# Side-chain swaps at a nanobody interface with FabZ

The target was the 3-hydroxyacyl-[acyl-carrier-protein] dehydratase FabZ from Actinomycetes.

Target sequence: MMTASAIKATLPHRFPMLLVDRVVELVPGERLTALKAVTCNEPWYRDVPDGAPEDAYGYPPVLLVESWCQAAGVLAAWDTPNPDVLSGQVMLFGGISGVRFHDQVLPGDVLEHRVRLIRALTDTVIFEGETLADGRTVVEIGRVVMATRPASELAAGGPVQAMSAG

Starting nanobody, numbered sequentially along the chain: QVQLQESGGGLVQPGGSLRLSCAASGSLSSISIMGWYRQTPGNQRELVATIFDDGFTLYADSLKGRFTISRENAENTVYLQMNSLKPEDTAIYYCKYSYFASGGIRESYWGQGTQVTVSS

The predicted pose of the binder on its target:
């Protein structure tokens, strides 16, 4: 089980955008299961007025996907086919497809991100998976592409945008 | 810059034990990952074990508890205790030090490697 310190050694994300609380299973090169607790005390709820109905506390879908992508980033860090290429690099979000939302996420839910490696290439990894809350699927993710690139490509103003793809 | 100094390799008979060590020096990070990888000729380096500042560890599945990684944070040193050694454990063993620098850039440093040979 990876706790916050180990996650912060693996991901560059920090408050308020570190959206993975624990890693409960990690099989390098294969799969990962991570947890994110959803609370009333999240920054995105700051403007929800008193007396608002429960569905006003829906966890933002883009952040649900971001949280899952950070979990995928942890798996990506552990089993690259060529570990010699990692120094001086940033991990970039390359794209996502096959996203299907099935249910709303509310404060009190614990997200269970399940991530599976589909393919690993020299500088690119591809994942699939889903997120559950209380045993029900809340989002399916058909494919996420993540890439590592030399930091010098970002300094040169290249077409690749740095993202918090985890 | 981070410099890594490995030691403890050598020739050992099957069933024997070795303890590798790796001391890190230079511009070290307060949050880092250290680990051991190994490489045979013609193959890529493969993970043996990793350890975090807080003592969390991961091992390659094939090792079946024969290897133990440990870390002394005060001395920035990582150890690999290798027991019940087999001929297939023969490889060059490399220490790795890794962390995230500002801007989300992963920095990785490798030692020069230490040879472990398991043969009669």

All structures and outcomes were computed from models of the interface, and none was measured.

## The binder's CDR loops

The first design combined p.Asp54Met + p.Phe100Gln, in CDR2 and CDR3. Neither original residue had assignable contacts, because the starting nanobody could not be placed reliably on the target. The pair was disfavored by the calculation. The variant's position was also uncertain, leaving no structural explanation.

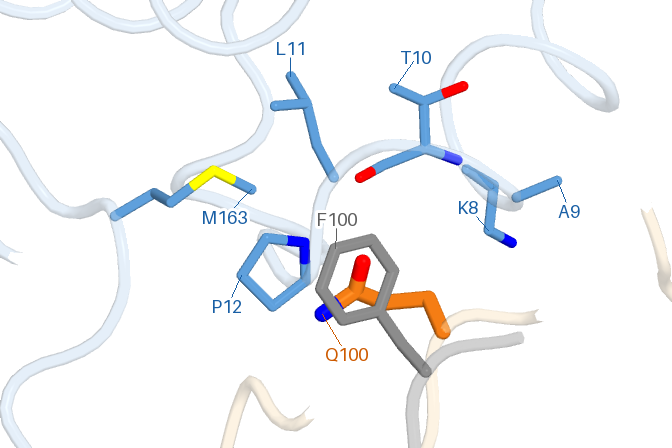
The p.Phe100Gln swap near target residues Lys8 to Pro12, with the old side chain gray, the new one orange and the target's residues blue. The close-ups each come from a single predicted structure, whose polar contacts are dashed; a bond that most other predictions lack is treated as absent in the text.

Also made on the starting sequence, p.Leu58Phe enlarged a CDR2 side chain with no established partner. The design was predicted to bind more weakly. Its placement remained unresolved, so contacts could not say why.

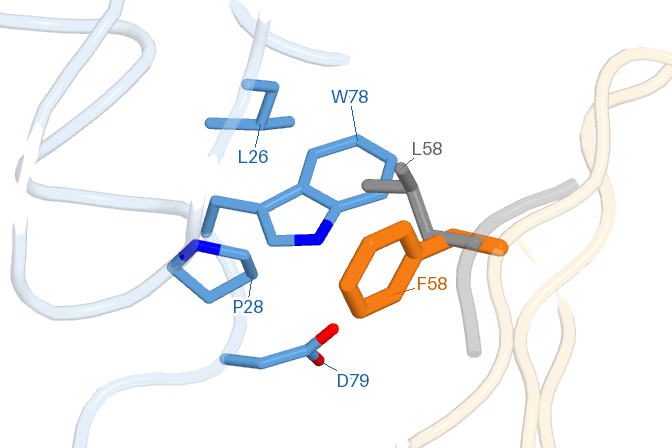
The p.Leu58Phe swap with target Leu26, Pro28, Trp78 and Asp79.

Next, p.Asp54Met was tested alone, replacing an acid of unknown contacts with a flexible nonpolar chain. This swap was expected to hurt, and again no dependable complex emerged to interpret.

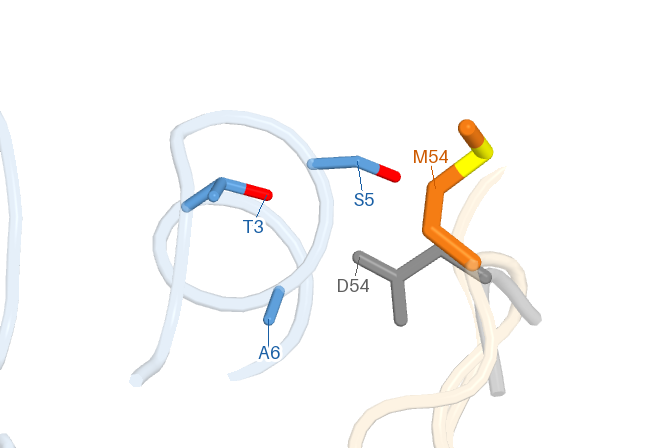
The p.Asp54Met swap with target Thr3, Ser5 and Ala6.

In p.Ile31Thr + p.Arg106Asn, small polar residues replaced a CDR1 hydrophobe and a CDR3 positive charge, neither with known contacts. The calculation disfavored the combination. The binding mode stayed undefined, and the two effects could not be separated.

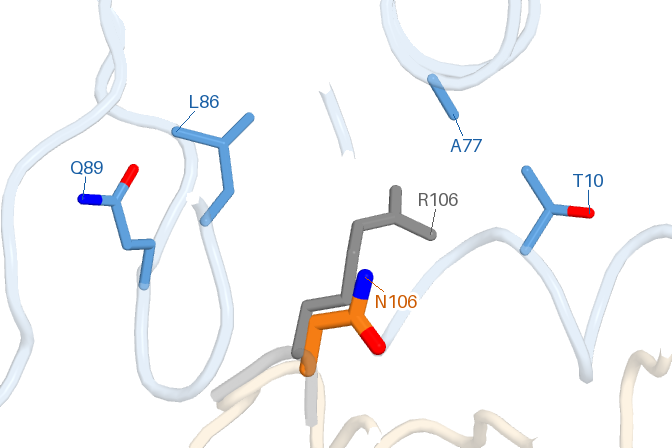
The p.Arg106Asn swap with target Thr10, Ala77, Leu86 and Gln89.

The CDR2 swap p.Thr50Val exchanged a hydroxyl for a methyl group, at a threonine with no identifiable partner. This design was predicted to bind more tightly and became the parent sequence. The nanobody now adopted a credible pose, with its Val50 against Trp78 in a target helix. Valine has nearly the shape of threonine, so the gain probably came from presenting a wholly nonpolar surface to the indole ring.

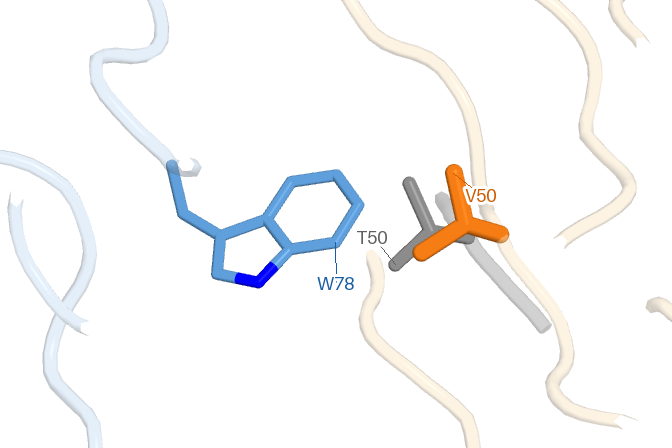
The p.Thr50Val swap with target Trp78.

## The target's helices and the Ser87 loop

The design p.Phe52His + p.Asp53Glu altered adjacent CDR2 residues. In the parent sequence, Phe52 lay against target Met2, Ala6, Ala9 and Trp78, while Asp53 hydrogen-bonded to target Ser5. Weaker binding was predicted. His52 retained only Ala6 and Trp78, and Glu53 found no lasting partner. Elsewhere, binder Leu58 left target Leu26, binder Ile105 reached target Gly88, and binder Arg106 traded its hydrogen bond to the target's Ala9 backbone for a main-chain bond with Gln89. The smaller, more polar ring may have covered the nonpolar patch poorly, although the lost Ser5 bond could also have mattered.

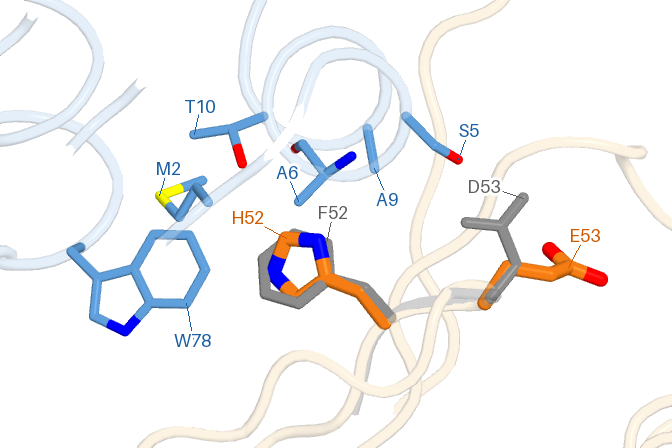
The p.Phe52His + p.Asp53Glu swaps with target Met2, Ser5, Ala6, Ala9, Thr10 and Trp78.

With p.Ile33Arg + p.Asp54Glu, the binder gave up a CDR1 isoleucine that touched target Ala9 and Trp78, and an aspartate that hydrogen-bonded to target Thr3 and rested against Ser5. The calculation strongly disfavored this design, which could no longer be positioned with confidence. A long, charged arginine plausibly suited the hydrophobic site badly, but its effect was not isolated.

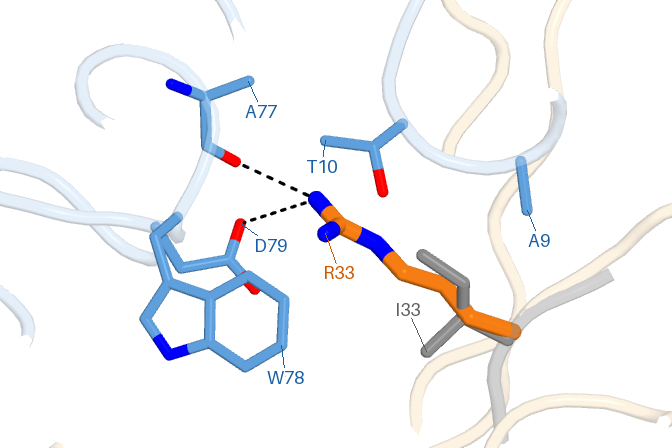
The p.Ile33Arg swap with target Ala9, Thr10 and Ala77 to Asp79.

In CDR3, p.Ser108Asp replaced a serine that hydrogen-bonded to target Ser87. The swap was expected to hurt. No trustworthy pose remained, so a cost from losing that bond or adding a charge was only conjecture.

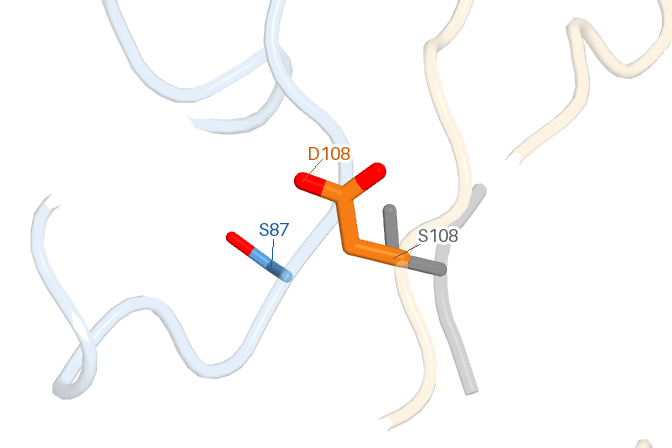
The p.Ser108Asp swap with target Ser87.

The pairing p.Ile33Arg + p.Ser108Gly changed both the isoleucine beside target Ala9 and Trp78 and the serine bonded to target Ser87. Binding was predicted to be much weaker, and the docking became uncertain. Both designs containing Arg33 had thus fared very poorly, which suggested a shared cause, though each carried a second swap.

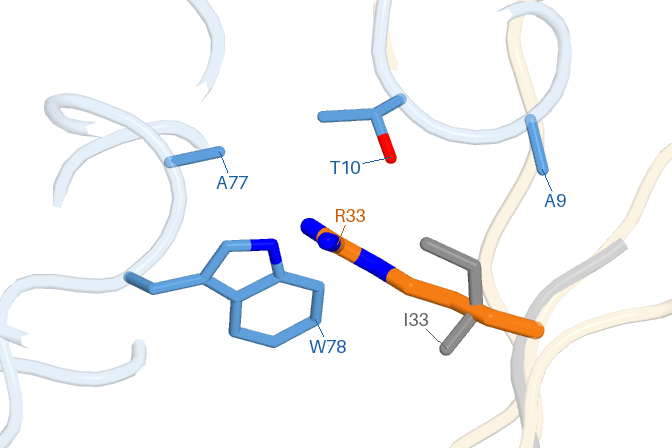
The p.Ile33Arg swap, overlaid on the parent's pose, with target Ala9, Thr10, Ala77 and Trp78.

## The target's N-terminal segment and the CDR3 side of the interface

The design p.Phe56Tyr + p.Glu107Phe modified a CDR2 ring lying against target Met1 and Met2, and a CDR3 glutamate with no persistent contact. It was predicted to bind much more tightly, and both swaps entered the parent sequence. Tyr56 kept the methionine contacts, while Phe107 settled against target Ser87 and Gly88. Binder Leu47 and Leu58 also reached target Pro28, and binder Ile105 met Gly88. Meanwhile, binder Ile31 left target Lys8, and binder Asp53 and Asp54 lost their hydrogen bonds to Ser5 and Thr3. Glycine leaves the backbone exposed for a flat ring to cover, so the added packing may have outweighed those losses. Neither swap was tested alone.

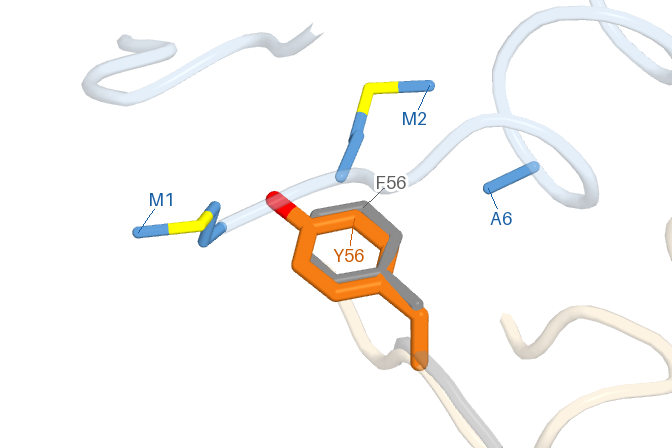
The p.Phe56Tyr swap with target Met1, Met2 and Ala6.

In p.Ile33Asp + p.Phe52Ala, both original residues touched target Ala9 and Trp78, and Phe52 also reached Met2 and Ala6. The pair was expected to hurt severely. The model gave no settled arrangement, plausibly because adding a charge and removing a ring stripped hydrophobic cover from the same patch.

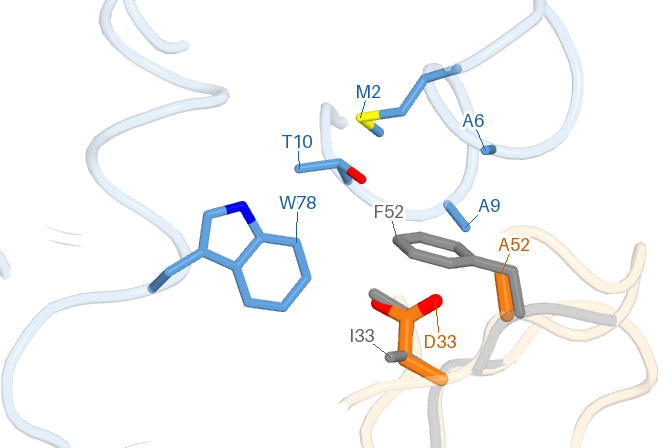
The p.Ile33Asp + p.Phe52Ala swaps, overlaid on the parent's pose, with target Met2, Ala6, Ala9, Thr10 and Trp78.

The swaps p.Tyr56Ser + p.Gly104Lys removed the ring beside target Met1 and Met2 and enlarged a CDR3 glycine that only grazed target Pro12, Gln89 and Val90. Much weaker binding was predicted. Ser56 lost the methionines and merely brushed target Ala6. Lys104 lay against Pro12, and binder Asp54 regained its bond to target Thr3. These gains apparently could not offset the missing ring, the loss of glycine's flexibility, or both.

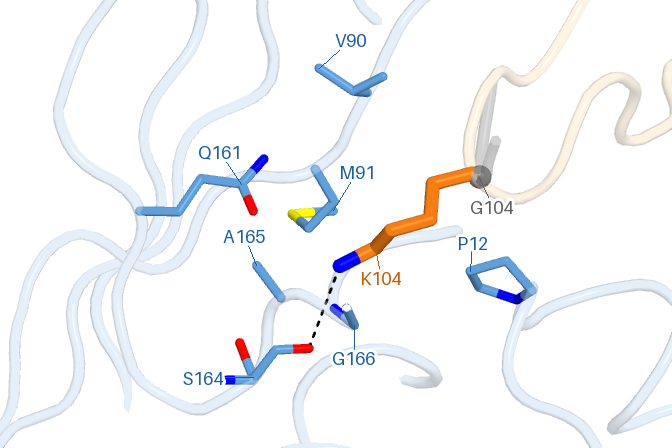
The p.Gly104Lys swap with target Pro12, Val90, Met91, Gln161 and Ser164 to Gly166.

With p.Phe52Tyr + p.Tyr56Phe, a hydroxyl moved from the ring touching target Met1 and Met2 to the ring touching Met2, Ala6, Ala9 and Trp78. The exchange was disfavored by the calculation. Both rings kept their partners, while Tyr52 added a hydrogen bond to target Thr10 and Phe56 reached Ala6. The contacts therefore did not explain the result, although partly burying a hydroxyl can cost more than its hydrogen bond returns.

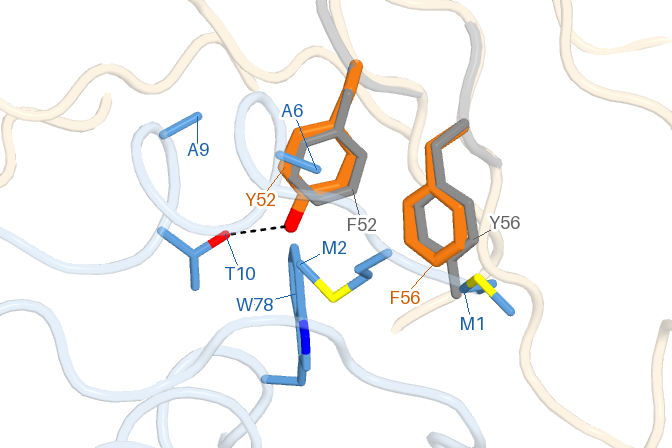
The p.Phe52Tyr + p.Tyr56Phe swaps with target Met1, Met2, Ala6, Ala9, Thr10 and Trp78.

In CDR3, p.Phe107Asp + p.Ser108Thr replaced the ring covering target Ser87 and Gly88, and a serine that no longer held a stable contact. This design was predicted to bind far more weakly. Asp107 made no sustained contact, and Thr108 only skimmed Ser87. Binder Leu47 and Leu58 left target Pro28. Binder Ile31 returned to target Lys8, and binder Asp54 exchanged its Ser5 contact for hydrogen bonds to Thr3. This partly reversed the shift that had accompanied Phe107, suggesting that the ring helped set the nanobody's orientation.

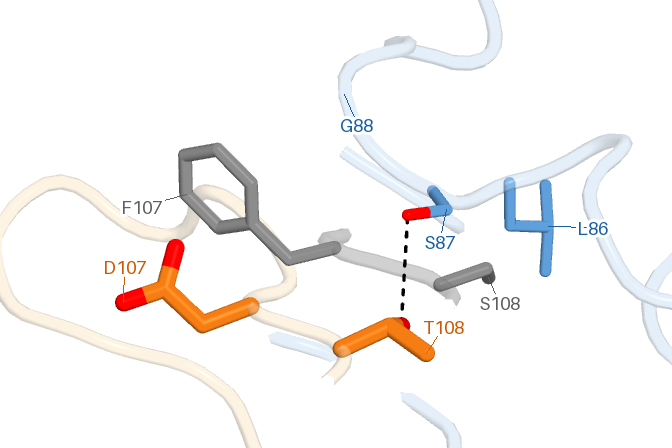
The p.Phe107Asp + p.Ser108Thr swaps with target Leu86, Ser87 and Gly88.

The single swap p.Tyr109Asp changed a CDR3 residue with no consistent target contact. It was strongly disfavored by the calculation, and the pose became unreliable. No lost side-chain contact accounted for this. The tyrosine may have supported the loop's shape, or the new charge may have been repelled by target Asp84.

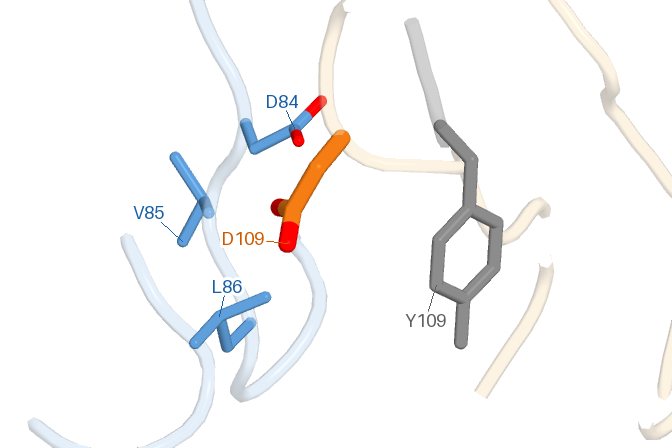
The p.Tyr109Asp swap, overlaid on the parent's pose, with target Asp84, Val85 and Leu86.

The combination p.Asp54Met + p.Phe100Gln was then revisited in the current parent sequence, where Asp54 touched target Ser5 and Phe100 lay along target Ala9, Thr10, Leu11 and Pro12. Tighter binding was predicted, and both swaps were kept. Met54 spanned Ser5 and Ala6, while Gln100 retained only Leu11 and Pro12. Binder Tyr56 gained target Ala6, and binder Phe52 lost Met2. Methionine may have suited this helix surface once the aspartate's hydrogen bond was gone, but the credit could not be divided. The same pair, and Met54 alone, had been disfavored in the starting sequence, so any benefit apparently depended on the intervening swaps.

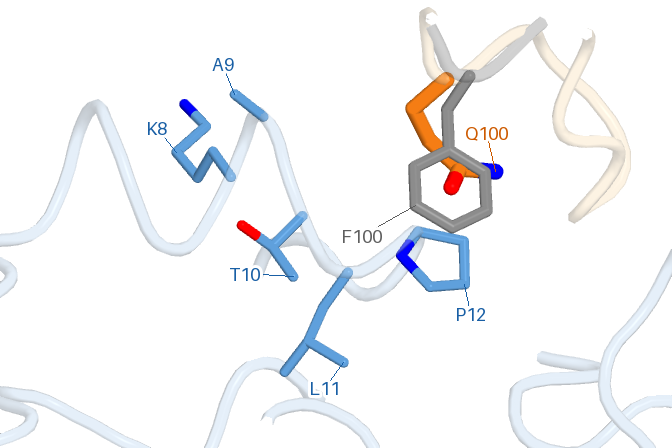
The p.Phe100Gln swap with target residues Lys8 to Pro12.

## The interface as a whole

This last design was the best overall, carrying p.Thr50Val + p.Asp54Met + p.Phe56Tyr + p.Phe100Gln + p.Glu107Phe. It had a confidently modelled interface and was predicted to bind far more tightly than the starting nanobody.

Final sequence: QVQLQESGGGLVQPGGSLRLSCAASGSLSSISIMGWYRQTPGNQRELVAVIFDMGYTLYADSLKGRFTISRENAENTVYLQMNSLKPEDTAIYYCKYSYQASGGIRFSYWGQGTQVTVSS

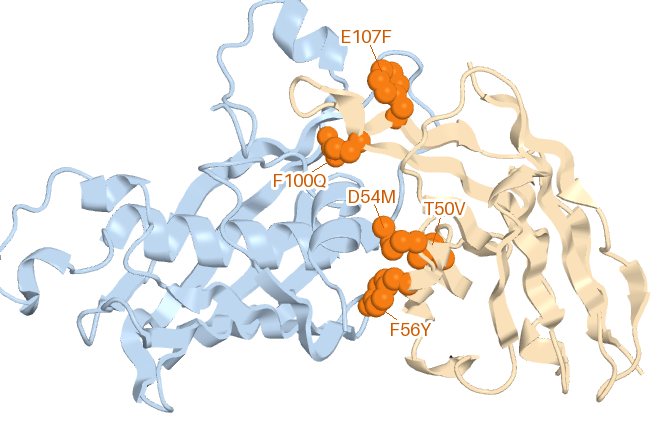
The final complex, with the target pale blue, the binder pale orange and the side chains that differ from the start as orange spheres.

The predictions favored hydrophobic cover for target Trp78, supplied by binder Ile33, Val50, Phe52 and Leu58, with Val50 the only gain traced to a single swap. Along the target's N-terminal segment, they favored an aromatic ring at binder position 56 beside Met1 and Met2. Once the other swaps were present, they also favored Met54 beside target Ser5 and Ala6, paired with Gln100 beside target Leu11 and Pro12.

In CDR3, the preferred designs had a ring rather than an acid at position 107, over target Ser87 and Gly88. Binder Arg106 hydrogen-bonded to the target backbone at Ala9, Thr10 and Gln89. The framework widened the interface, with Leu47 at target Pro28, Tyr37 at Pro81, and Trp110 along Pro81, Pro83 and Asp84.

The calculations disfavored designs with a charge at binder position 33, a smaller or more polar residue at 52, serine at 56 paired with lysine at 104, or aspartate at 107, 108 or 109, though most of this evidence came from paired swaps. Overall, they favored well-fitted nonpolar packing, and an extra hydrogen bond did not by itself ensure tighter predicted binding.